User: A tyrosine sits on a helix beside a strand of my target, the UPF0102 protein ES1_20400 from Eubacteriales. How does my 82-residue minibinder meet that site?

Target: MQANNERAVKGKLGEDFTADYLVKNGYDIITRNYRKPCGEIDIVASKGDILVFVEVKTRRYRSLVSGVEAVGYKKKGRIIATADCFLAEYGEEKQIRYDIAEVTVSTGDAVRVIDFRYFKDAFDTTGYETQF

Starting binder: ERILRFELGDRKEAPFSDGSKLILSVDKPGELYVIVEAEKETRIRRVPAIISFEDLAKVAKELNPGISEEEIRRVIEEAISQ

Modelled complex:
Amino acid sequence: MQANNERAVKGKLGEDFTADYLVKNGYDIITRNYRKPCGEIDIVASKGDILVFVEVKTRRYRSLVSGVEAVGYKKKGRIIATADCFLAEYGEEKQIRYDIAEVTVSTGDAVRVIDFRYFKDAFDTTGYETQF
Amino acid sequence: ERILRFELGDRKEAPFSDGSKLILSVDKPGELYVIVEAEKETRIRRVPAIISFEDLAKVAKELNPGISEEEIRRVIEEAISQ
Repeated sequence: MQANNERAVKGKLGEDFTADYLVKNGYDIITRNYRKPCGEIDIVASKGDILVFVEVKTRRYRSLVSGVEAVGYKKKGRIIATADCFLAEYGEEKQIRYDIAEVTVSTGDAVRVIDFRYFKDAFDTTGYETQF
Repeated sequence: ERILRFELGDRKEAPFSDGSKLILSVDKPGELYVIVEAEKETRIRRVPAIISFEDLAKVAKELNPGISEEEIRRVIEEAISQ
């Protein structure tokens, strides 16, 4: 119960920081935690003619190793499939971008963001072209 | 040791030679965001808004390791001169 609550608080903190970062950089947040049977998207945002699907990875400082828990092939596939579902509902044509935010939070009871890396255009649909 | 004090609402910027830029921003009292913004990547570190020049330079170097220490210091000086 405490471990699950801690993970939920940590995840929300990372997503909130990322969403705030995007807003400060001129993006509109369209939706968060968009879920389908095929997967989920943490943040969907737009800026001008670009629609951005953002994966947020949040971890504690003690495991601050670059590339730890990289977004793997299967996870990227689920993100792309879920994004396709969103696009079918959205109804507007926009350029698509897949971004990754890496958030590092402090240890202890008063968890706060201490490091943040945001990667624009972190991956694309190369290798998933059967999904169009 | 040179101590810098950043105030709520401060936003100071200066470019690095590689086209990225340093941003020093205070959105909450006492907390300074040290930001290195490049075309494809942005990195943010949160530090105290009262900080030595040397500690700020160390953080900026950690966020942009490909830039020489001399340039890090020059870019910080440029940013805080605003």

Advisor: The binder's fifth strand pairs with that target strand through backbone hydrogen bonds to Phe116 and Tyr118, while its side chains reach the helix tyrosine, Tyr21. All structures and binding effects here are computed predictions, not measurements.

User: What happens on swapping the binder's glutamate 41 to valine?

Advisor: The swap is predicted to be neutral, so the parent sequence, the best design so far, stays. Both side chains rest against target Phe119 from the pairing strand, suggesting that this contact needs no charge.

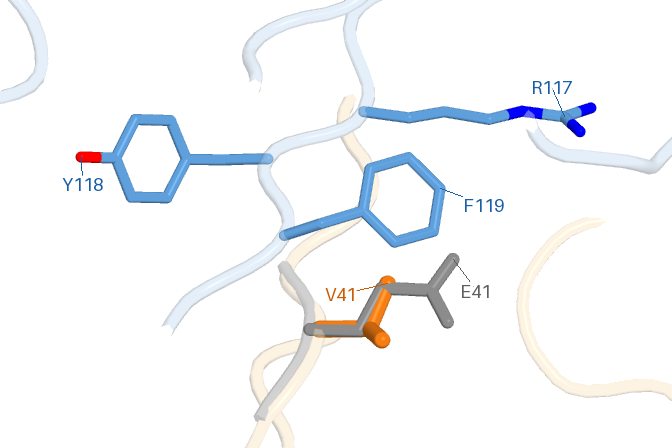
Glutamate 41 to valine near target Arg117, Tyr118 and Phe119, with the old side chain gray, the new one orange and target residues blue. Throughout, dashed lines are the polar contacts of just the one model drawn; the text counts only contacts that most of the models share.

User: And glutamate 31 to aspartate, glutamate 41 to proline and arginine 46 to lysine together?

Advisor: This mutant is predicted to be very harmful. It has no reliable placement on the target, whereas the parent has a salt bridge from Glu31, on its fourth strand, to target Arg112. Proline may distort the pairing strand, and aspartate may fall short of that bridge, but the swaps cannot be judged separately.

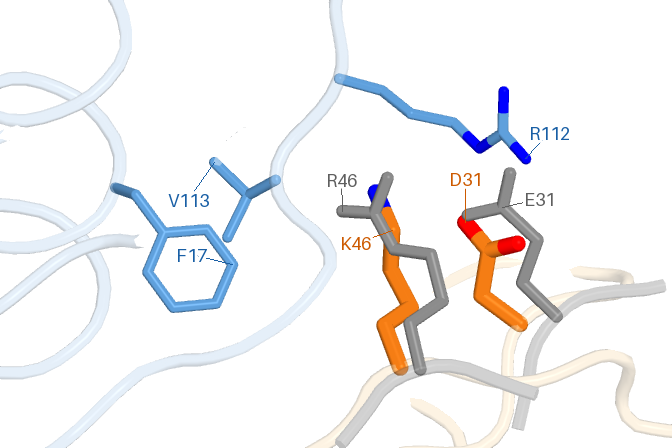
Arginine 46 to lysine and glutamate 31 to aspartate, with target Phe17, Arg112 and Val113.

User: What about isoleucine 44 to glutamine?

Advisor: It is predicted to be very harmful. Ile44, on the pairing strand, nestles against target Tyr21 and Phe116, and with glutamine no convincing complex forms. A polar amide probably suits those aromatic rings poorly.

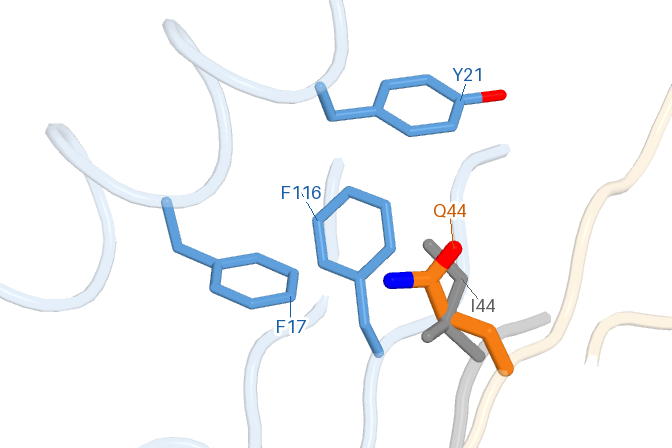
Isoleucine 44 to glutamine, with target Phe17, Tyr21 and Phe116.

User: And isoleucine 44 to valine?

Advisor: That too is predicted to be very harmful, again leaving the binder's position uncertain. Valine is hydrophobic and branched like isoleucine but one carbon smaller, so reaching target Tyr21 and Phe116 seems to take size as well.

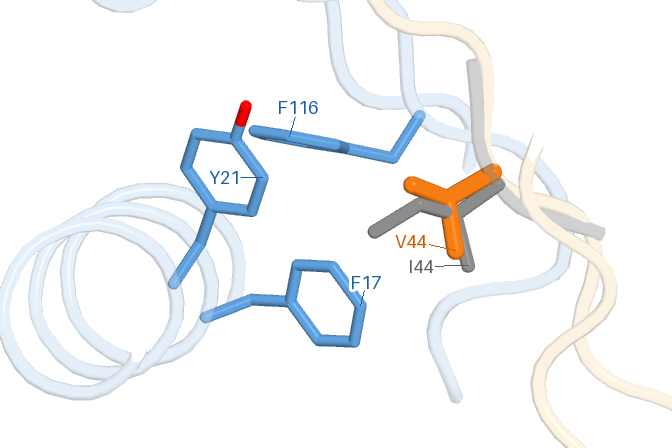
Isoleucine 44 to valine beside target Phe17, Tyr21 and Phe116.

User: How does glutamate 41 to phenylalanine fare?

Advisor: The swap is predicted to be harmful. The ring gives up the contact with target Phe119 and only grazes Tyr118. Elsewhere, binder Asp27 loses its salt bridge to target Lys24, and binder Arg45 approaches the similarly charged target Arg117. The bulky ring may shift how the binder sits.

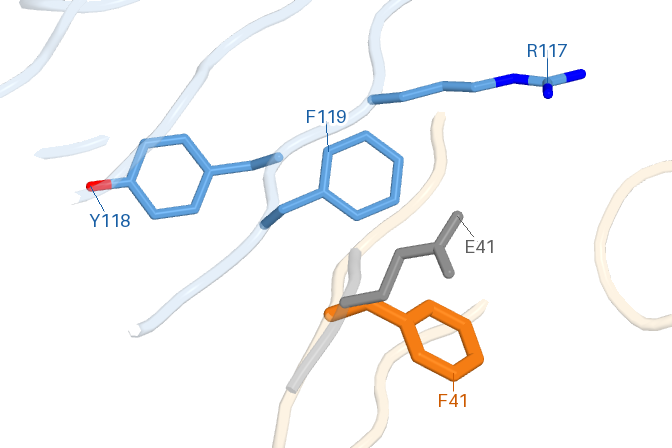
Glutamate 41 to phenylalanine, with target Arg117, Tyr118 and Phe119.

User: What does tyrosine 33 to leucine do?

Advisor: It is predicted to be helpful, and this mutant becomes the parent sequence. Tyr33, on the binder's fourth strand, only brushes target Phe17, and leucine makes no lasting target contact. The contacts do not explain the gain.

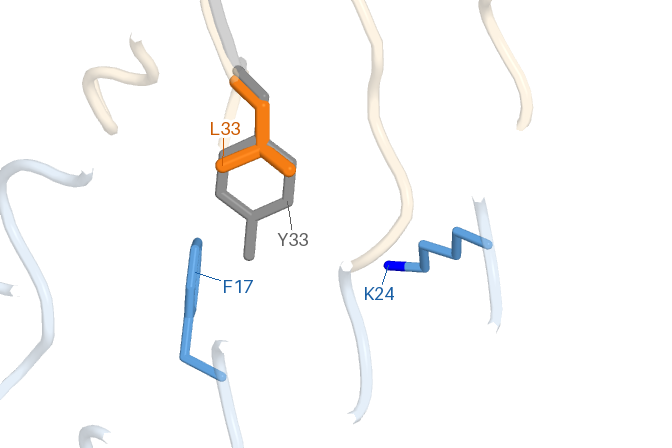
Tyrosine 33 to leucine, with target Phe17 and Lys24.

User: And glutamate 41 to lysine?

Advisor: Lysine is predicted to be very harmful. In the current parent, Glu41 forms a salt bridge with target Arg117. Lysine still lies against target Phe119 but puts a positive charge beside that arginine, while binder Lys28 now nears target Arg112. Since uncharged valine is tolerated in the starting binder, repulsion seems a likelier cause than the missing acid.

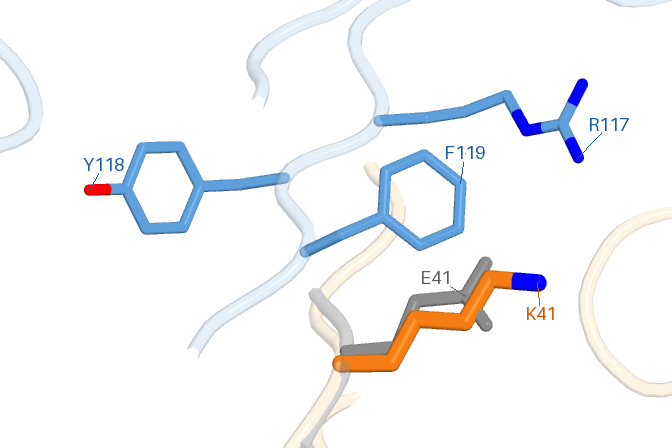
Glutamate 41 to lysine beside target Arg117, Tyr118 and Phe119.

User: What about aspartate 27 to glutamate, isoleucine 72 to valine and arginine 74 to alanine?

Advisor: Together they are predicted to be helpful, and all three enter the parent sequence. Asp27, in a binder loop, pairs with target Lys24 but also lies near the negative target Asp20. The longer glutamate keeps the salt bridge without that unfavorable neighbor. This could explain the gain, though the other swaps, on the binder's second helix and without steady target contacts, may contribute.

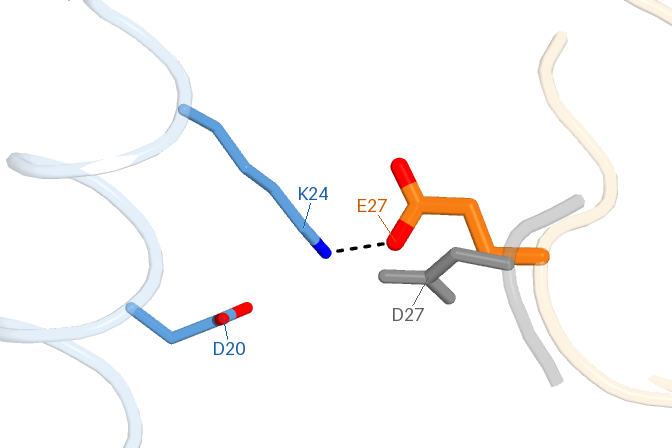
Aspartate 27 to glutamate, with target Asp20 and Lys24.

User: And glutamate 39 to phenylalanine?

Advisor: This swap is predicted to be very harmful. Either side chain at this binder loop position makes only glancing contact with target Lys120, so the contacts leave the loss unexplained.

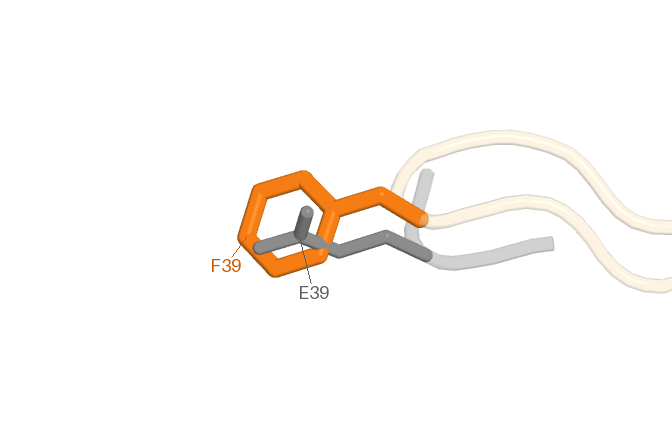
Glutamate 39 to phenylalanine, with no target residue near enough to draw.

User: How about lysine 40 to arginine, glutamate 41 to leucine and threonine 42 to isoleucine?

Advisor: The combination is predicted to be harmful. Binder Arg40 keeps the backbone hydrogen bond to target Lys120 and the salt bridge to Asp121, and binder Leu41 still meets target Phe119. Binder Ile42 loses threonine's hydrogen bond to target Tyr21 and now also presses against Tyr118 and Lys120. Crowding there is possible, but no single swap can be blamed.

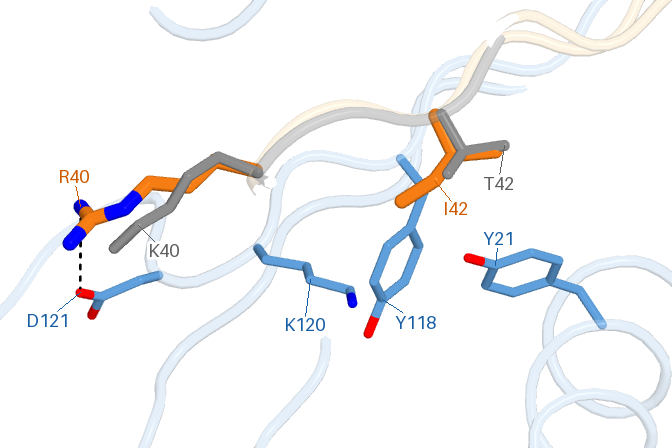
Threonine 42 to isoleucine and lysine 40 to arginine, with target Tyr21, Tyr118, Lys120 and Asp121.

User: What happens with arginine 46 to valine?

Advisor: Valine is predicted to be helpful and joins the parent sequence. Arg46, on the pairing strand, hydrogen-bonds to the backbones of target Val113 and Ile114. Valine drops the first bond, keeps the second and settles against Ile114, while binder Glu27 gains close contact with target Lys24. A compact, strand-favoring side chain probably fits here, and it removes a positive charge from the vicinity of target Arg112.

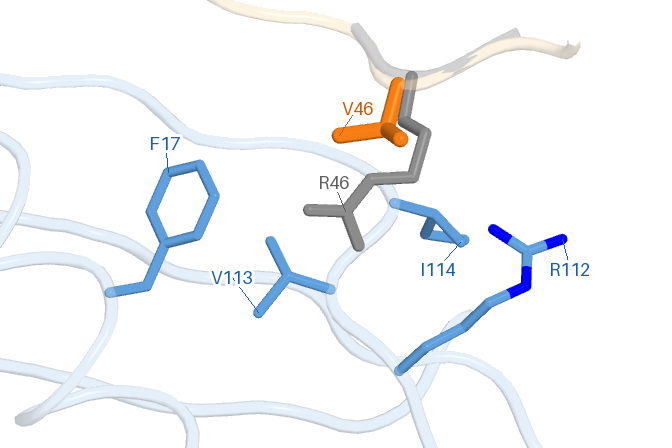
Arginine 46 to valine, with target Phe17, Arg112, Val113 and Ile114.

User: And threonine 42 to valine?

Advisor: It is predicted to be harmless but no real gain, so the parent keeps threonine. The similarly shaped valine retains the contact with target Tyr21 and the backbone bond to Tyr118, though binder Arg45 moves near target Arg117. The lost hydrogen bond to Tyr21 appears dispensable.

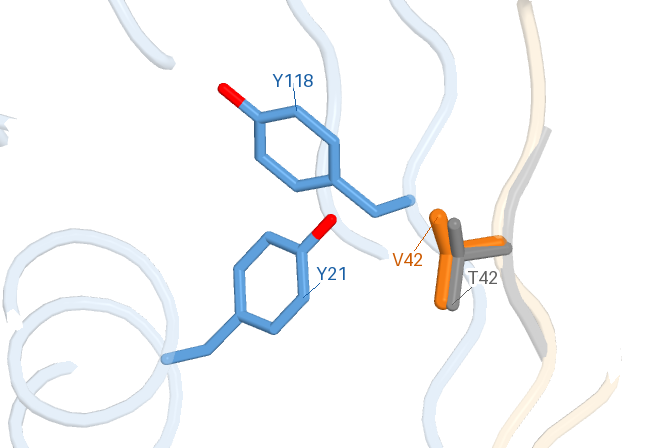
Threonine 42 to valine, with target Tyr21 and Tyr118.

User: What about isoleucine 44 to leucine?

Advisor: This mutant is predicted to be neutral, and isoleucine stays. Leucine keeps both the backbone bond and the side-chain contact with target Phe116, while leaning on Phe17 in place of Tyr21. The aromatic patch apparently accepts another hydrophobic shape of the same size.

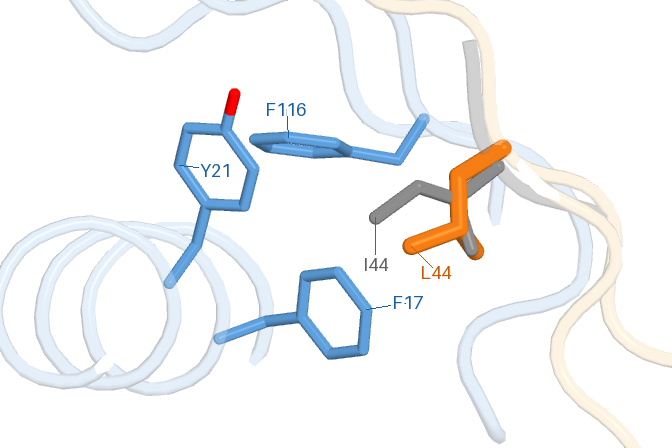
Isoleucine 44 to leucine among target Phe17, Tyr21 and Phe116.

User: And glutamate 27 to asparagine, isoleucine 44 to lysine and valine 46 to tyrosine?

Advisor: That set is predicted to be very harmful, with no dependable bound arrangement. It removes the charge that pairs with target Lys24, brings a charge to the aromatic patch and adds bulk beside target Ile114. The glutamine result makes lysine at binder position 44 a suspect, but this mutant does not isolate it.

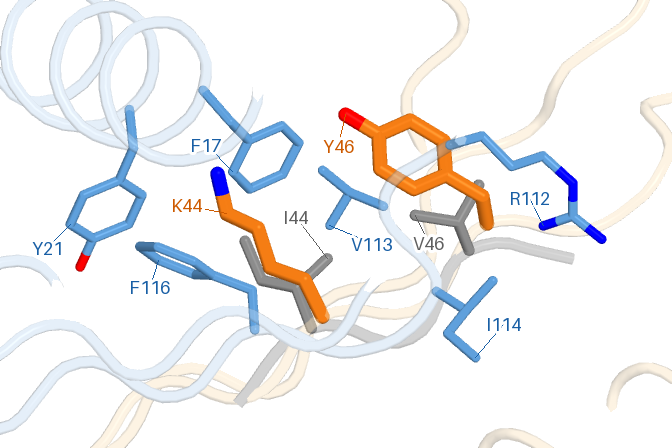
Isoleucine 44 to lysine and valine 46 to tyrosine, with target residues including Phe17, Tyr21, Ile114 and Phe116.

User: How does arginine 43 to tyrosine fare?

Advisor: The swap is predicted to be harmless, without improving on the parent, which stays. Binder Arg43 lies against target Arg117 despite their matching charges. Tyrosine keeps that contact, removes the charge and also reaches target Phe119, so the close positive pair seems to cost little.

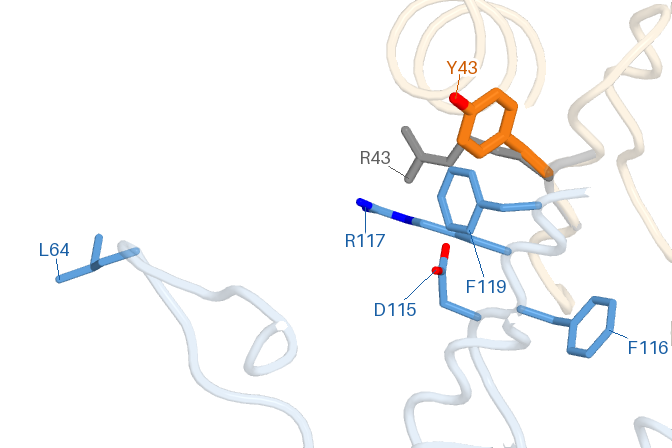
Arginine 43 to tyrosine, with target residues including Asp115, Arg117 and Phe119.

User: And threonine 42 to phenylalanine?

Advisor: Phenylalanine is predicted to be very harmful. It keeps the backbone bond to target Tyr118 and touches Tyr21, Tyr118 and Lys120. The hydrogen bond to Tyr21 disappears and binder Arg45 nears target Arg117, but both also happen with the harmless valine. Excess bulk is therefore the likelier cause.

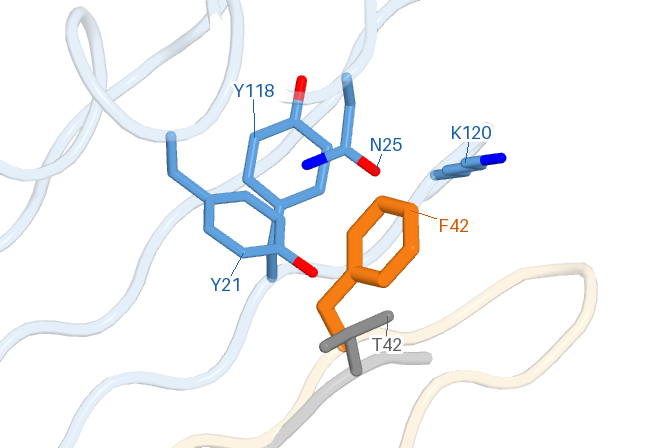
Threonine 42 to phenylalanine, with target Tyr21, Asn25, Tyr118 and Lys120.

User: What about arginine 11 to tyrosine, glutamate 27 to aspartate and valine 46 to arginine?

Advisor: This mutant is predicted to be very harmful. Position 11, on the binder's second strand, has no stable target contact either way. Binder Asp27 loses hold of target Lys24. Binder Arg46 regains its bond to the target Val113 backbone and still touches Ile114, and binder Glu31 pairs with target Arg112, yet these do not compensate. Undoing two retained swaps plausibly matters, though their shares are unknown.

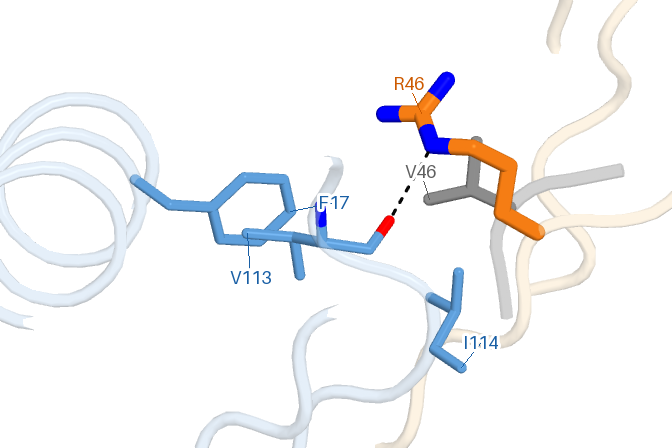
Valine 46 to arginine, with target Phe17, Val113 and Ile114.

User: And isoleucine 44 to asparagine?

Advisor: It is predicted to be very harmful. Where isoleucine lies against target Tyr21 and Phe116, asparagine yields no trustworthy complex. Being both short and polar, it probably combines the drawbacks of valine and glutamine.

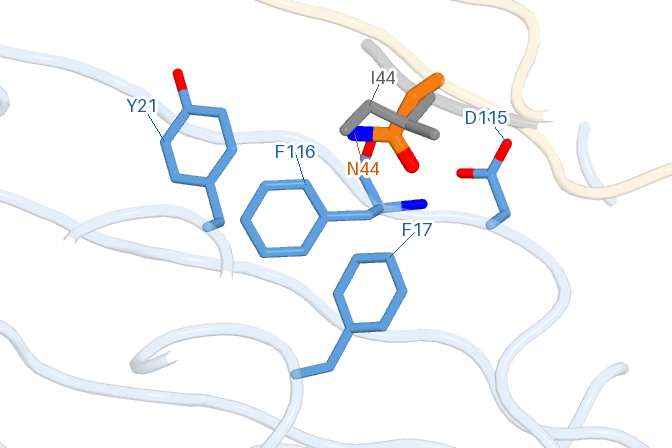
Isoleucine 44 to asparagine, laid onto the parent's pose, with target Phe17, Tyr21, Asp115 and Phe116.

User: What do arginine 11 to tyrosine, valine 46 to arginine and isoleucine 67 to methionine do?

Advisor: Together they are predicted to be very harmful. Binder positions 11 and 67, the latter in a loop, make no persistent target contact before or after. Binder Arg46 bonds to the target Val113 backbone, but loses valine's snug contact with Ile114 and sits near the positive Arg112. That fits a preference for valine, although Tyr11 is in both mutants that restore this arginine and could share the blame.

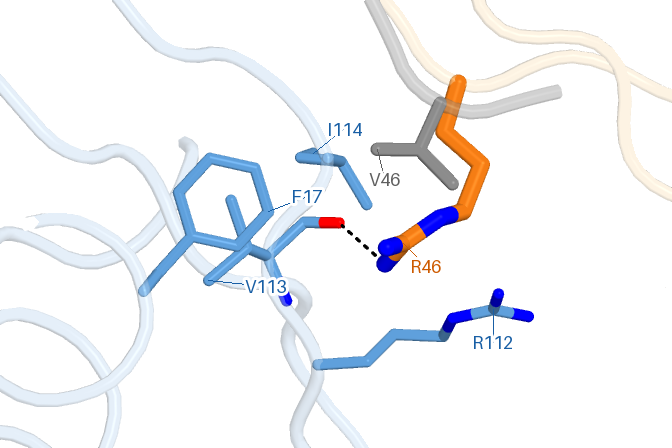
Valine 46 to arginine beside target Phe17, Arg112, Val113 and Ile114.

User: Which design comes out best, and what does this target want from a binder?

Advisor: The best carries tyrosine 33 to leucine, aspartate 27 to glutamate, isoleucine 72 to valine, arginine 74 to alanine and arginine 46 to valine. It is predicted to be far better than the start, with a confidently modelled interface.

Final binder: ERILRFELGDRKEAPFSDGSKLILSVEKPGELLVIVEAEKETRIRVVPAIISFEDLAKVAKELNPGISEEEVRAVIEEAISQ

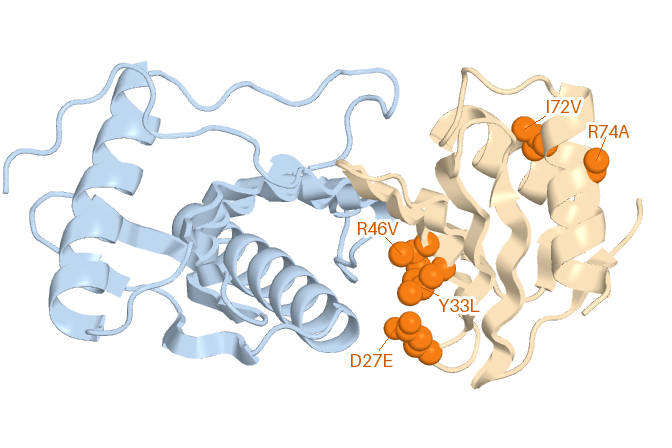
The whole final complex, with the target pale blue, the binder pale orange and side chains that differ from the start as orange spheres.

The predictions favor a binder whose residues 40, 42, 44 and 46 pair, backbone to backbone, with target Lys120, Tyr118, Phe116 and Ile114, respectively. Binder position 44 does best with isoleucine or leucine against the aromatic patch, 42 with a small threonine or valine beside target Tyr21, and 46 with valine against target Ile114. Leucine is also favored over tyrosine at binder position 33, for unclear reasons.

Around that core, the favored design keeps salt bridges from binder Glu27, Lys40, Glu41 and Arg45 to target Lys24, Asp121, Arg117 and Asp115, respectively, though none is shown to be essential alone. Binder position 43 accepts arginine or tyrosine. On the binder, the predictions disfavor a smaller or polar residue at 44, a bulky ring at 42, lysine or phenylalanine at 41, and phenylalanine at 39.